# Design review: a minibinder for an alphaproteobacterial DNA repair protein

The target is a DNA repair protein from Alphaproteobacteria, or possibly one domain of it.

Target sequence: MTGDLFANEPPRNLLPFDGEVLLLRDIMADDEADKTFARLQSNIVWQQETAKIHGKEIAVPRLTAWYGEVAYRYSGVYHPASPFPRIVAPLRTLAEDLAGAAFNTVLLNQYRDGRDSVSWHADDEEVLGENPVIASLTFGQERRFHLRHKKTGDRISVDLPHNSALIMSGATQHCWVHQLPKTARQVGPRINLTFRNTRPESR

Starting binder, a helical minibinder of 71 residues: MTVEEILDKYLESGDEETFWSLVDEDDEDARYLFRTFLEVARDGEREGVNLSIEQMKKIFRDVMDLMRRPH

The two are predicted to dock like this:
């Protein structure tokens, strides 16, 4: 078997320019991925964040949980340090191995069905650095994910399947926005873990 | 047409029917954004306060920013 030409084909960058986005499939054994999904559903204390806008309480359309070794402020919300649970710690190691980068925080999102989403944004907060490496592990329902170039309007769409990792690096957060849209299709829950390297808040 | 341009047309006309004709029926995210915005604005009107154009724009930006946060 020639292991240099056919066995080691690298993943292809999904972006045509101004960044790098790689999709890695089958990141662990299938039965291990199924058990991981079930354990995340049952062992994470899921919360639905709300904000008060002009006197009205509005809920974000998804569930979340946060863990990290450093305290920081993200999108106006303060996050004290909170140790990684035992179910999450091996996933951090896997994400670091896949991305070739160190991570000290994780945001978990659960999209319960097609009504849950996250709208167009970039992970371009100053605490993440200029060109952050971000790893997002996916378990459960496959969902459509979009990227759109901030200047040209170029669009990329990819489905994020169970047992996969999306690795974003280079200029991606500076040049592109992304979303996980709502869908009218009848879909089940999706959980993702987004690992980042967050700089400590300077005092 | 951007969501900001659609908002501007609604603020000029005040007509929800014309406004909804400008939002793609299949764009569930845009429709959710505007429905949430209108719900917040109606709470202000129920309190007997006429919201200014600038207050309406601020409400829209705050709802949009909430929907765009990754957490």
């Amino acid at each position: 078997m020639t292991g240099d030409l056919f066995a080691n084909e690298p993943p292809r960058n999904l972006l045509p320019f101004d960044g790098e986005v790689l999709l890695l499939r089958d990141i662990m054994a299938d039965d291990e991925a199924d058990k991981t999904f079930a354990r995340l559903q049952s062992n994470i204390v899921w919360q639905q964040e709300t904000a008060k806008i002009h006197g009205k309480e509005i809920a974000v359309p998804r569930l979340t949980a946060w863990y990290g070794e450093v305290a920081y402020r993200y999108s106006g919300v303060y996050h004290p340090a909170s140790p990684f649970p035992r179910i999450v710690a091996p996933l951090r190691t896997l994400a670091e191995d896949l991305a070739g980068a160190a991570f000290n925080t994780v945001l978990l999102n659960q999209y319960r069905d097609g009504r849950d989403s996250v709208s167009w944004h970039a992970d371009d907060e100053e605490v993440l650095g200029e060109n952050p490496v971000i790893a997002s592990l996916t378990f459960g329902q496959e969902r459509r994910f979009h990227l759109r170039h901030k200047k040209t309007g170029d669009r990329i769409s990819v489905d994020l399947p169970h047992n996969s990792a999306l690795i974003m690096s280079g200029a991606t957060q500076h040049c592109w926005v992304h979303q996980l849209p709502k869908t009218a299709r009848q879909v089940g829950p999706r959980i993702n873990l987004t690992f980042r390297n967050t700089r400590p808040e300077s005092r | 047409m951007t969501v900001e341009e659609i908002l501007d047309k609604y603020l000029e006309s005040g007509d929800e029917e014309t406004f909804w004709s400008l939002v793609d029926e299949d764009d569930e995210d845009a429709r959710y954004l505007f429905r949430t915005f209108l719900e917040v604005a109606r709470d202000g009107e129920r309190e007997g306060v006429n919201l200014s154009i600038e207050q309406m724009k601020k409400i829209f930006r705050d709802v949009m920013d909430l929907m765009r946060r990754p957490h």

The site spans strands and loops. One part runs from target A51 to R62 and includes the hydrophobic I53, I58 and V60 along with H54 and K56. Nearby lie the target loops S117 to H121 and P181 to A184.

All structures and outcomes here come from computational evaluation of the interface, not from experiment. Each variant is made from, and compared with, the parent sequence, meaning the best design up to that point. Replacements always refer to the binder.

## 1. I59→V

This variant scores about level with the parent sequence and is not kept. In helix 4, valine rests against target H54 just as isoleucine does, although binder L66 loses its contact with target I53. The position appears to tolerate a slightly smaller hydrophobic side chain.

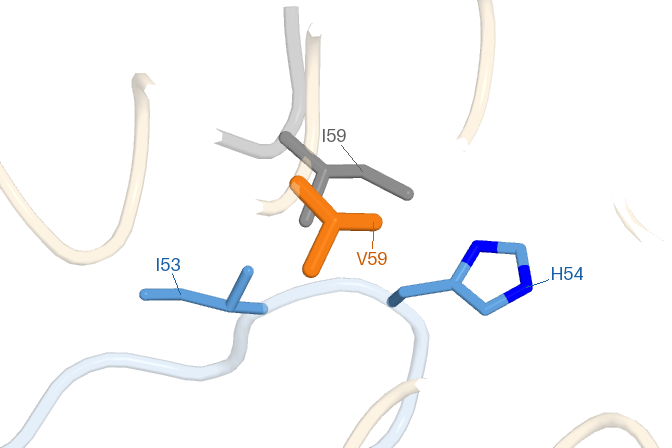
I59→V beside target I53 and H54, with the old side chain in gray, the new one in orange and target residues in blue. In every panel, a dashed line is a polar contact in that particular model; the text counts only contacts that most of the models share.

## 2. T36→Y

Predicted affinity falls with T36→Y. The threonine in helix 3 lies against target I58, whereas the tyrosine variant cannot be placed reliably on the target. A large aromatic ring may simply not fit the space that threonine occupies.

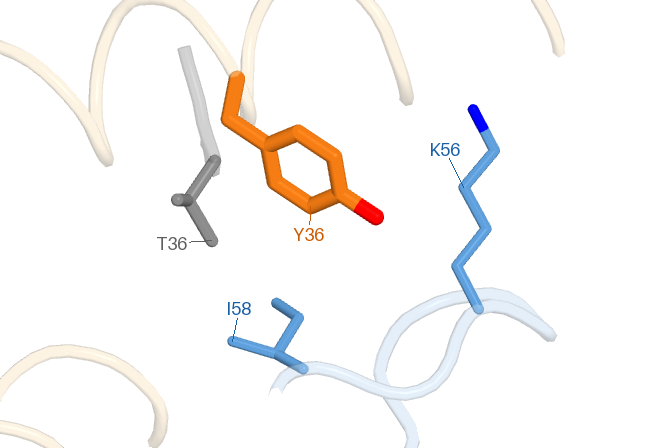
T36→Y with target K56 and I58.

## 3. R69→K

R69→K is expected to make little difference, and the parent sequence stays. This residue in the binder's tail hydrogen-bonds to target R62 through its backbone, which lysine does equally well. Elsewhere, binder D29 loses a hydrogen bond to target S117 and some packing shifts, at no evident net cost.

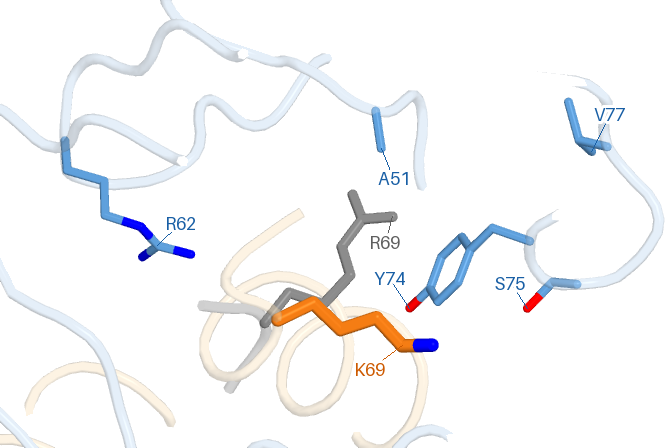
R69→K near target R62, Y74 and S75.

## 4. R68→W

Tryptophan at position 68 is expected to hurt. The arginine at the end of helix 4 contacts target S119 and W120, and its replacement leaves the binding arrangement uncertain. The rigid indole is plausibly harder to accommodate along this loop than a flexible chain.

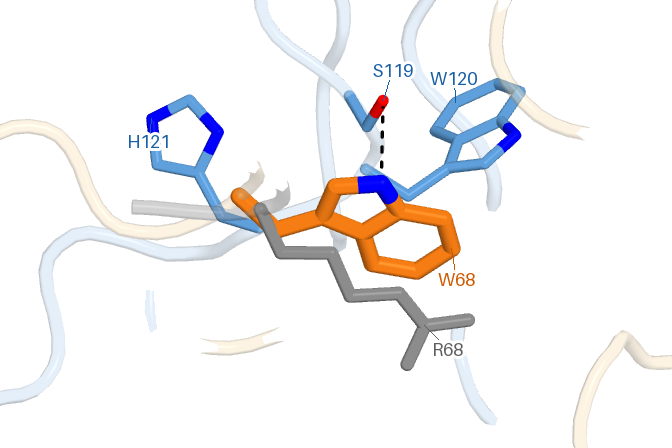
R68→W alongside target S119, W120 and H121.

## 5. E47→R + R68→K

Together these replacements score above the parent sequence, and both are carried forward. E47 in helix 3 has no lasting target contact, while R47 hydrogen-bonds to the backbone of target H54. K68 lies against target H121 instead of S119 and W120. Binder H71 also gains a hydrogen bond to target Y74, and binder D43 trades its salt bridge with target K56 for packing.

Arginine is a good donor to backbone carbonyls, so its new bond is a plausible source of the gain, but neither replacement is tested alone.

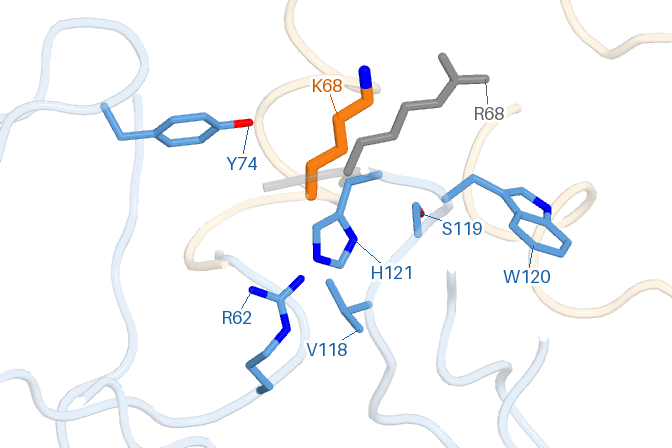
R68→K with target S119, W120 and H121 among its neighbours.

## 6. I59→K

Predicted affinity falls sharply with I59→K. Isoleucine sits against target H54, and with lysine no dependable model of the complex emerges. Since valine is tolerated, the likely problem is a long, charged side chain in a place suited to compact hydrophobic ones.

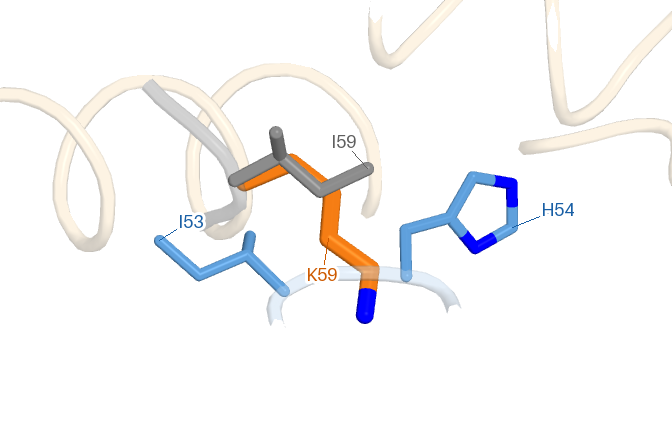
I59→K next to target I53 and H54.

## 7. R69→N

This replacement leaves predicted affinity essentially unchanged and is not adopted. Asparagine touches target H121, giving up arginine's backbone hydrogen bond to target R62 and its packing against target Y74. The bond from binder H71 to target Y74 disappears too. These tail contacts seem to be either minor or readily exchanged for others.

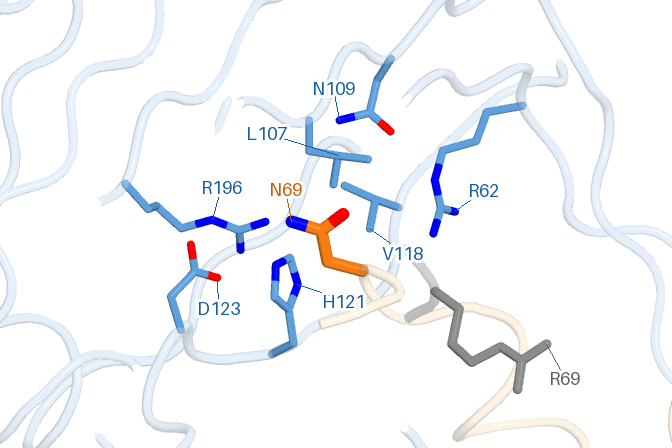
R69→N near target R62, L107, H121 and R196.

## 8. Y32→Q

The Y32→Q variant scores far below the parent sequence. From helix 3, tyrosine contacts both target P61 and K182, linking two parts of the site, while the glutamine variant has no well-defined placement. A broad ring suits proline and the aliphatic stretch of lysine, and a polar amide probably cannot supply the same surface.

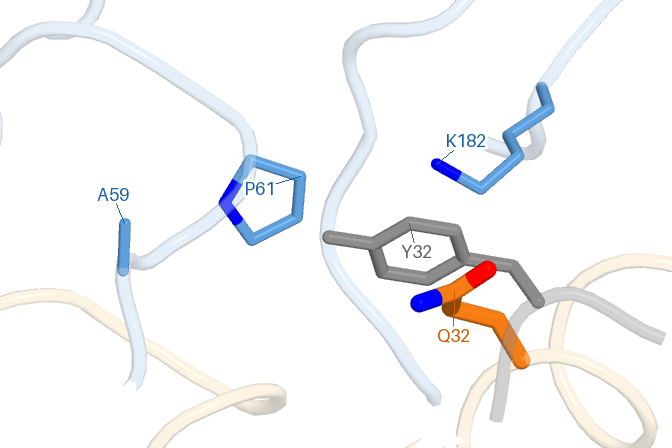
Y32→Q with target A59, P61 and K182.

## 9. V49→E

Predicted affinity rises markedly with V49→E, which joins the parent sequence. Valine, in the loop between helices 3 and 4, only grazes target H54, whereas glutamate forms a hydrogen bond with it. The longer side chain and its carboxylate suit a histidine partner, and this bond probably explains the gain because no other contact changes.

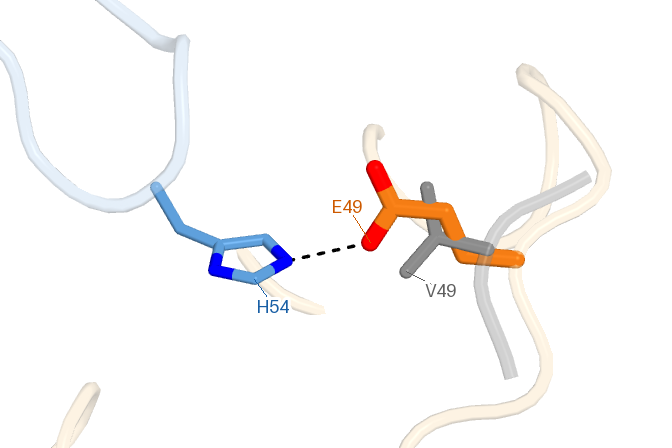
V49→E beside target H54.

## 10. E28→L

E28→L is expected to help and is retained. Glutamate in helix 3 lies against target K182 without forming a salt bridge. Leucine keeps that contact and extends it to target T183 and A184, suggesting that nonpolar coverage of this loop is worth more here than a negative charge. Binder P70 also picks up a contact with the target's own E49.

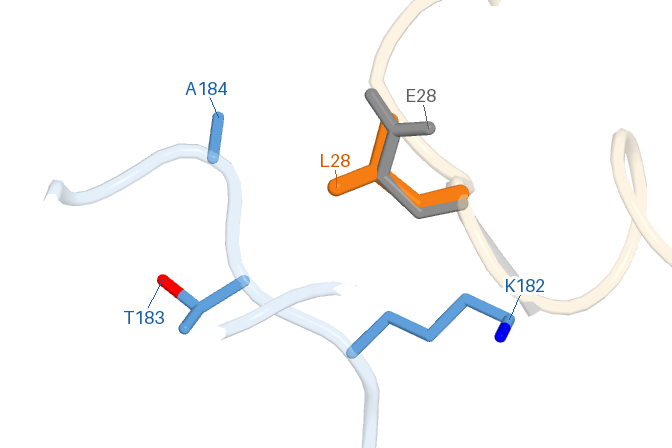
E28→L alongside target K182, T183 and A184.

## 11. D62→I

With D62→I, the design scores far below the parent sequence. Both side chains meet target I53 from helix 4. Packing is gained between binder E49 and target H54 and between binder L66 and target A51, while binder P70 leaves target E49. These changes do not explain so large a drop, but they show that a hydrophobic neighbour does not guarantee a benefit from a hydrophobic replacement.

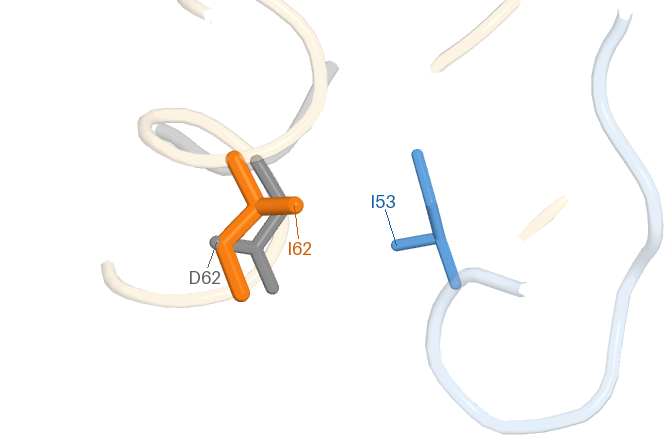
D62→I next to target I53.

## 12. D29→T

Threonine at position 29 is expected to hurt. It preserves the hydrogen bond from helix 3 to the backbone of target K182, but loses aspartate's packing against target P181 and K182. The fit against this loop therefore appears to matter in addition to the bond.

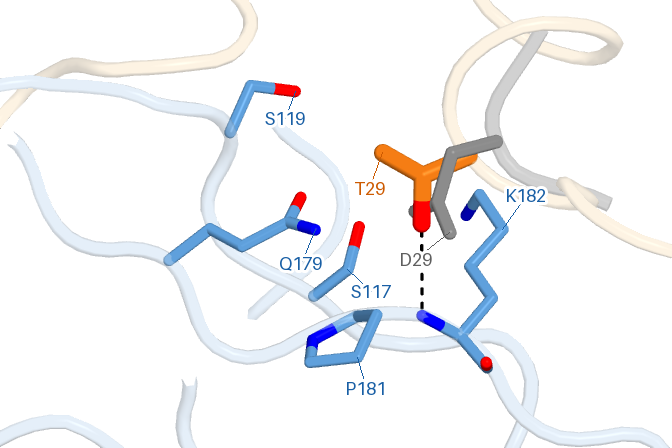
D29→T near target S117, P181 and K182.

## 13. D43→Y + M67→Y

Predicted affinity falls for this pair. In helix 3, Y43 keeps aspartate's contact with target K56 and adds target G55. In helix 4, Y67 retains the backbone-to-backbone hydrogen bond with target S119 and adds packing against target P61. Binder E49 and L66 gain contacts as well, so the contacts do not account for the decline. The extra bulk may bring strain, and either replacement could be responsible.

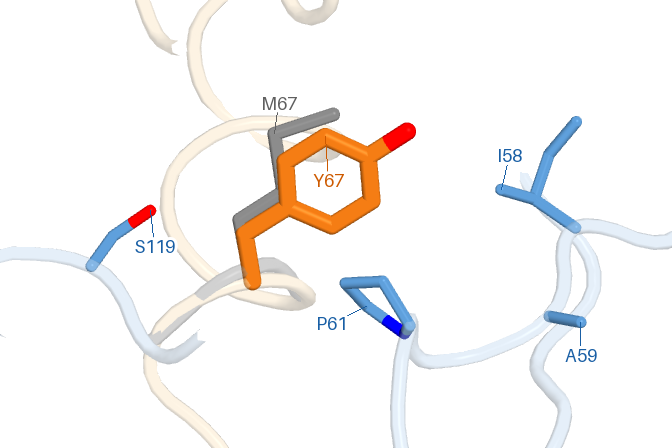
M67→Y with target I58, A59, P61 and S119.

## 14. R47→P

The R47→P variant scores below the parent sequence. Arginine's hydrogen bond to the backbone of target H54 is gone, and proline makes no persistent contact in its place. Binder E49 and L51 also lose their hold on target H54, and binder P70 leaves target W66. Proline may distort the end of helix 3 and the following loop, so the loss need not reflect the arginine bond alone.

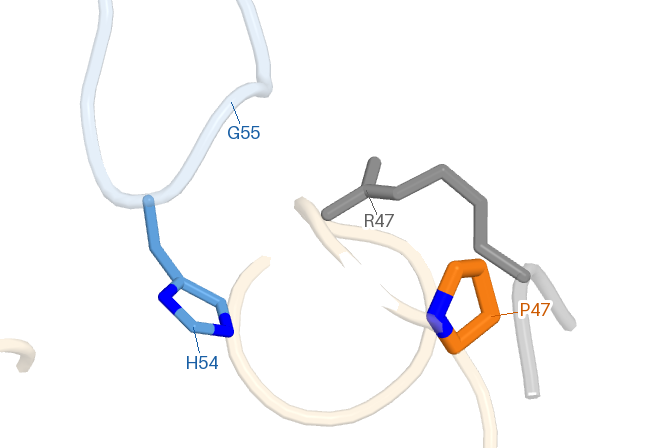
R47→P beside target H54 and G55.

## 15. L51→F

L51→F is expected to hurt. Phenylalanine in this binder loop still meets target H54, as leucine does, but the hydrogen bond from binder E49 to that histidine is lost. Binder K68 and P70 lose contact with target S119 and W66, respectively, while binder R69 gains a salt bridge to target E49. The larger ring may crowd the histidine and disturb the bond associated with the gain in variant 9.

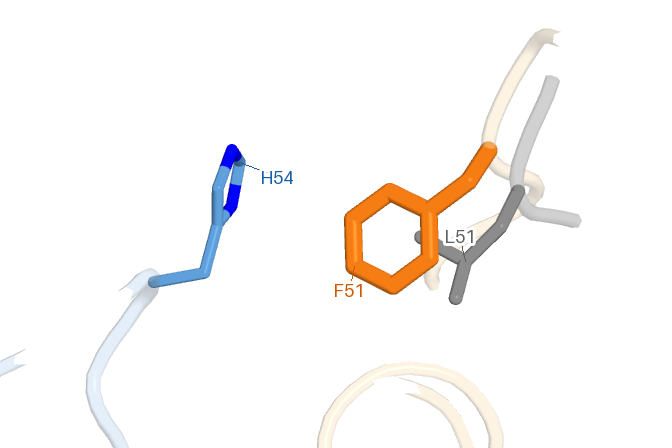
L51→F next to target H54.

## 16. L7→F

Predicted affinity rises with L7→F, and the replacement is kept. Neither leucine nor phenylalanine at this helix 1 position makes sustained contact with the target, so the interface offers no explanation. Better packing within the binder is one untested possibility.

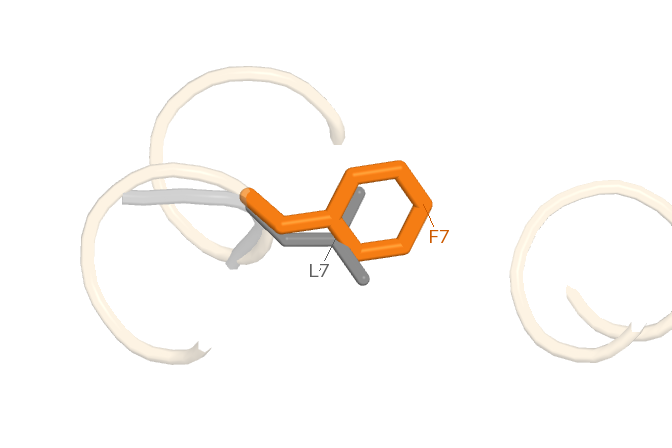
L7→F, with no target residue close enough to be drawn.

## The final design

The best design is variant 16, which carries L7→F + E28→L + E47→R + V49→E + R68→K. It scores far above the starting binder, and its interface is predicted with confidence.

Final sequence: MTVEEIFDKYLESGDEETFWSLVDEDDLDARYLFRTFLEVARDGERRGENLSIEQMKKIFRDVMDLMKRPH

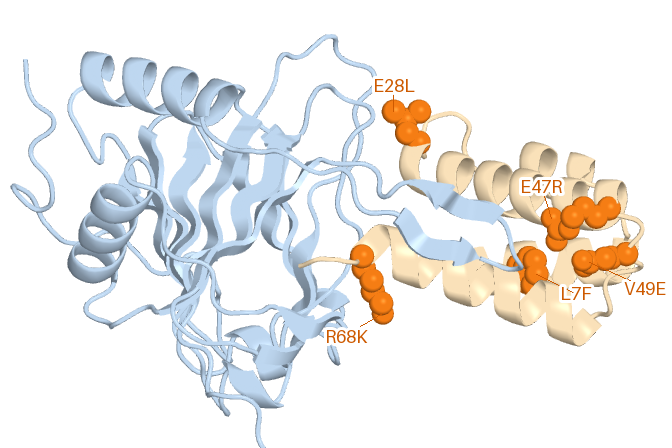
The whole final complex, with the target in pale blue, the binder in pale orange and the side chains that differ from the start as orange spheres.

## What this target wants from a binder

The predictions favor surrounding target H54 with both polar and nonpolar partners. On the binder, this means glutamate at 49 as a hydrogen-bond partner, arginine at 47 reaching the target backbone, leucine at 51, and isoleucine or valine at 59.

At the target loop from P181 to A184, they favor binder leucine at 28, aspartate at 29 and tyrosine at 32, whose ring also reaches target P61. Binder T36, V40, V63 and L66 cover target I53 and I58, although of these only position 36 is varied. Aspartate is strongly preferred to isoleucine at binder position 62, and phenylalanine is preferred to leucine at 7, both for unclear reasons. Near the binder's end, a flexible basic residue appears to suit 68, while 69 accepts arginine, lysine or asparagine.

The predictions argue against large aromatic residues at binder positions 36, 51 and 68, and against the tyrosine pair at 43 and 67. They also disfavor lysine at 59, glutamine at 32, threonine at 29 and proline at 47. Overall, they favor well-placed hydrogen bonds and closely fitting side chains over added bulk at the interface.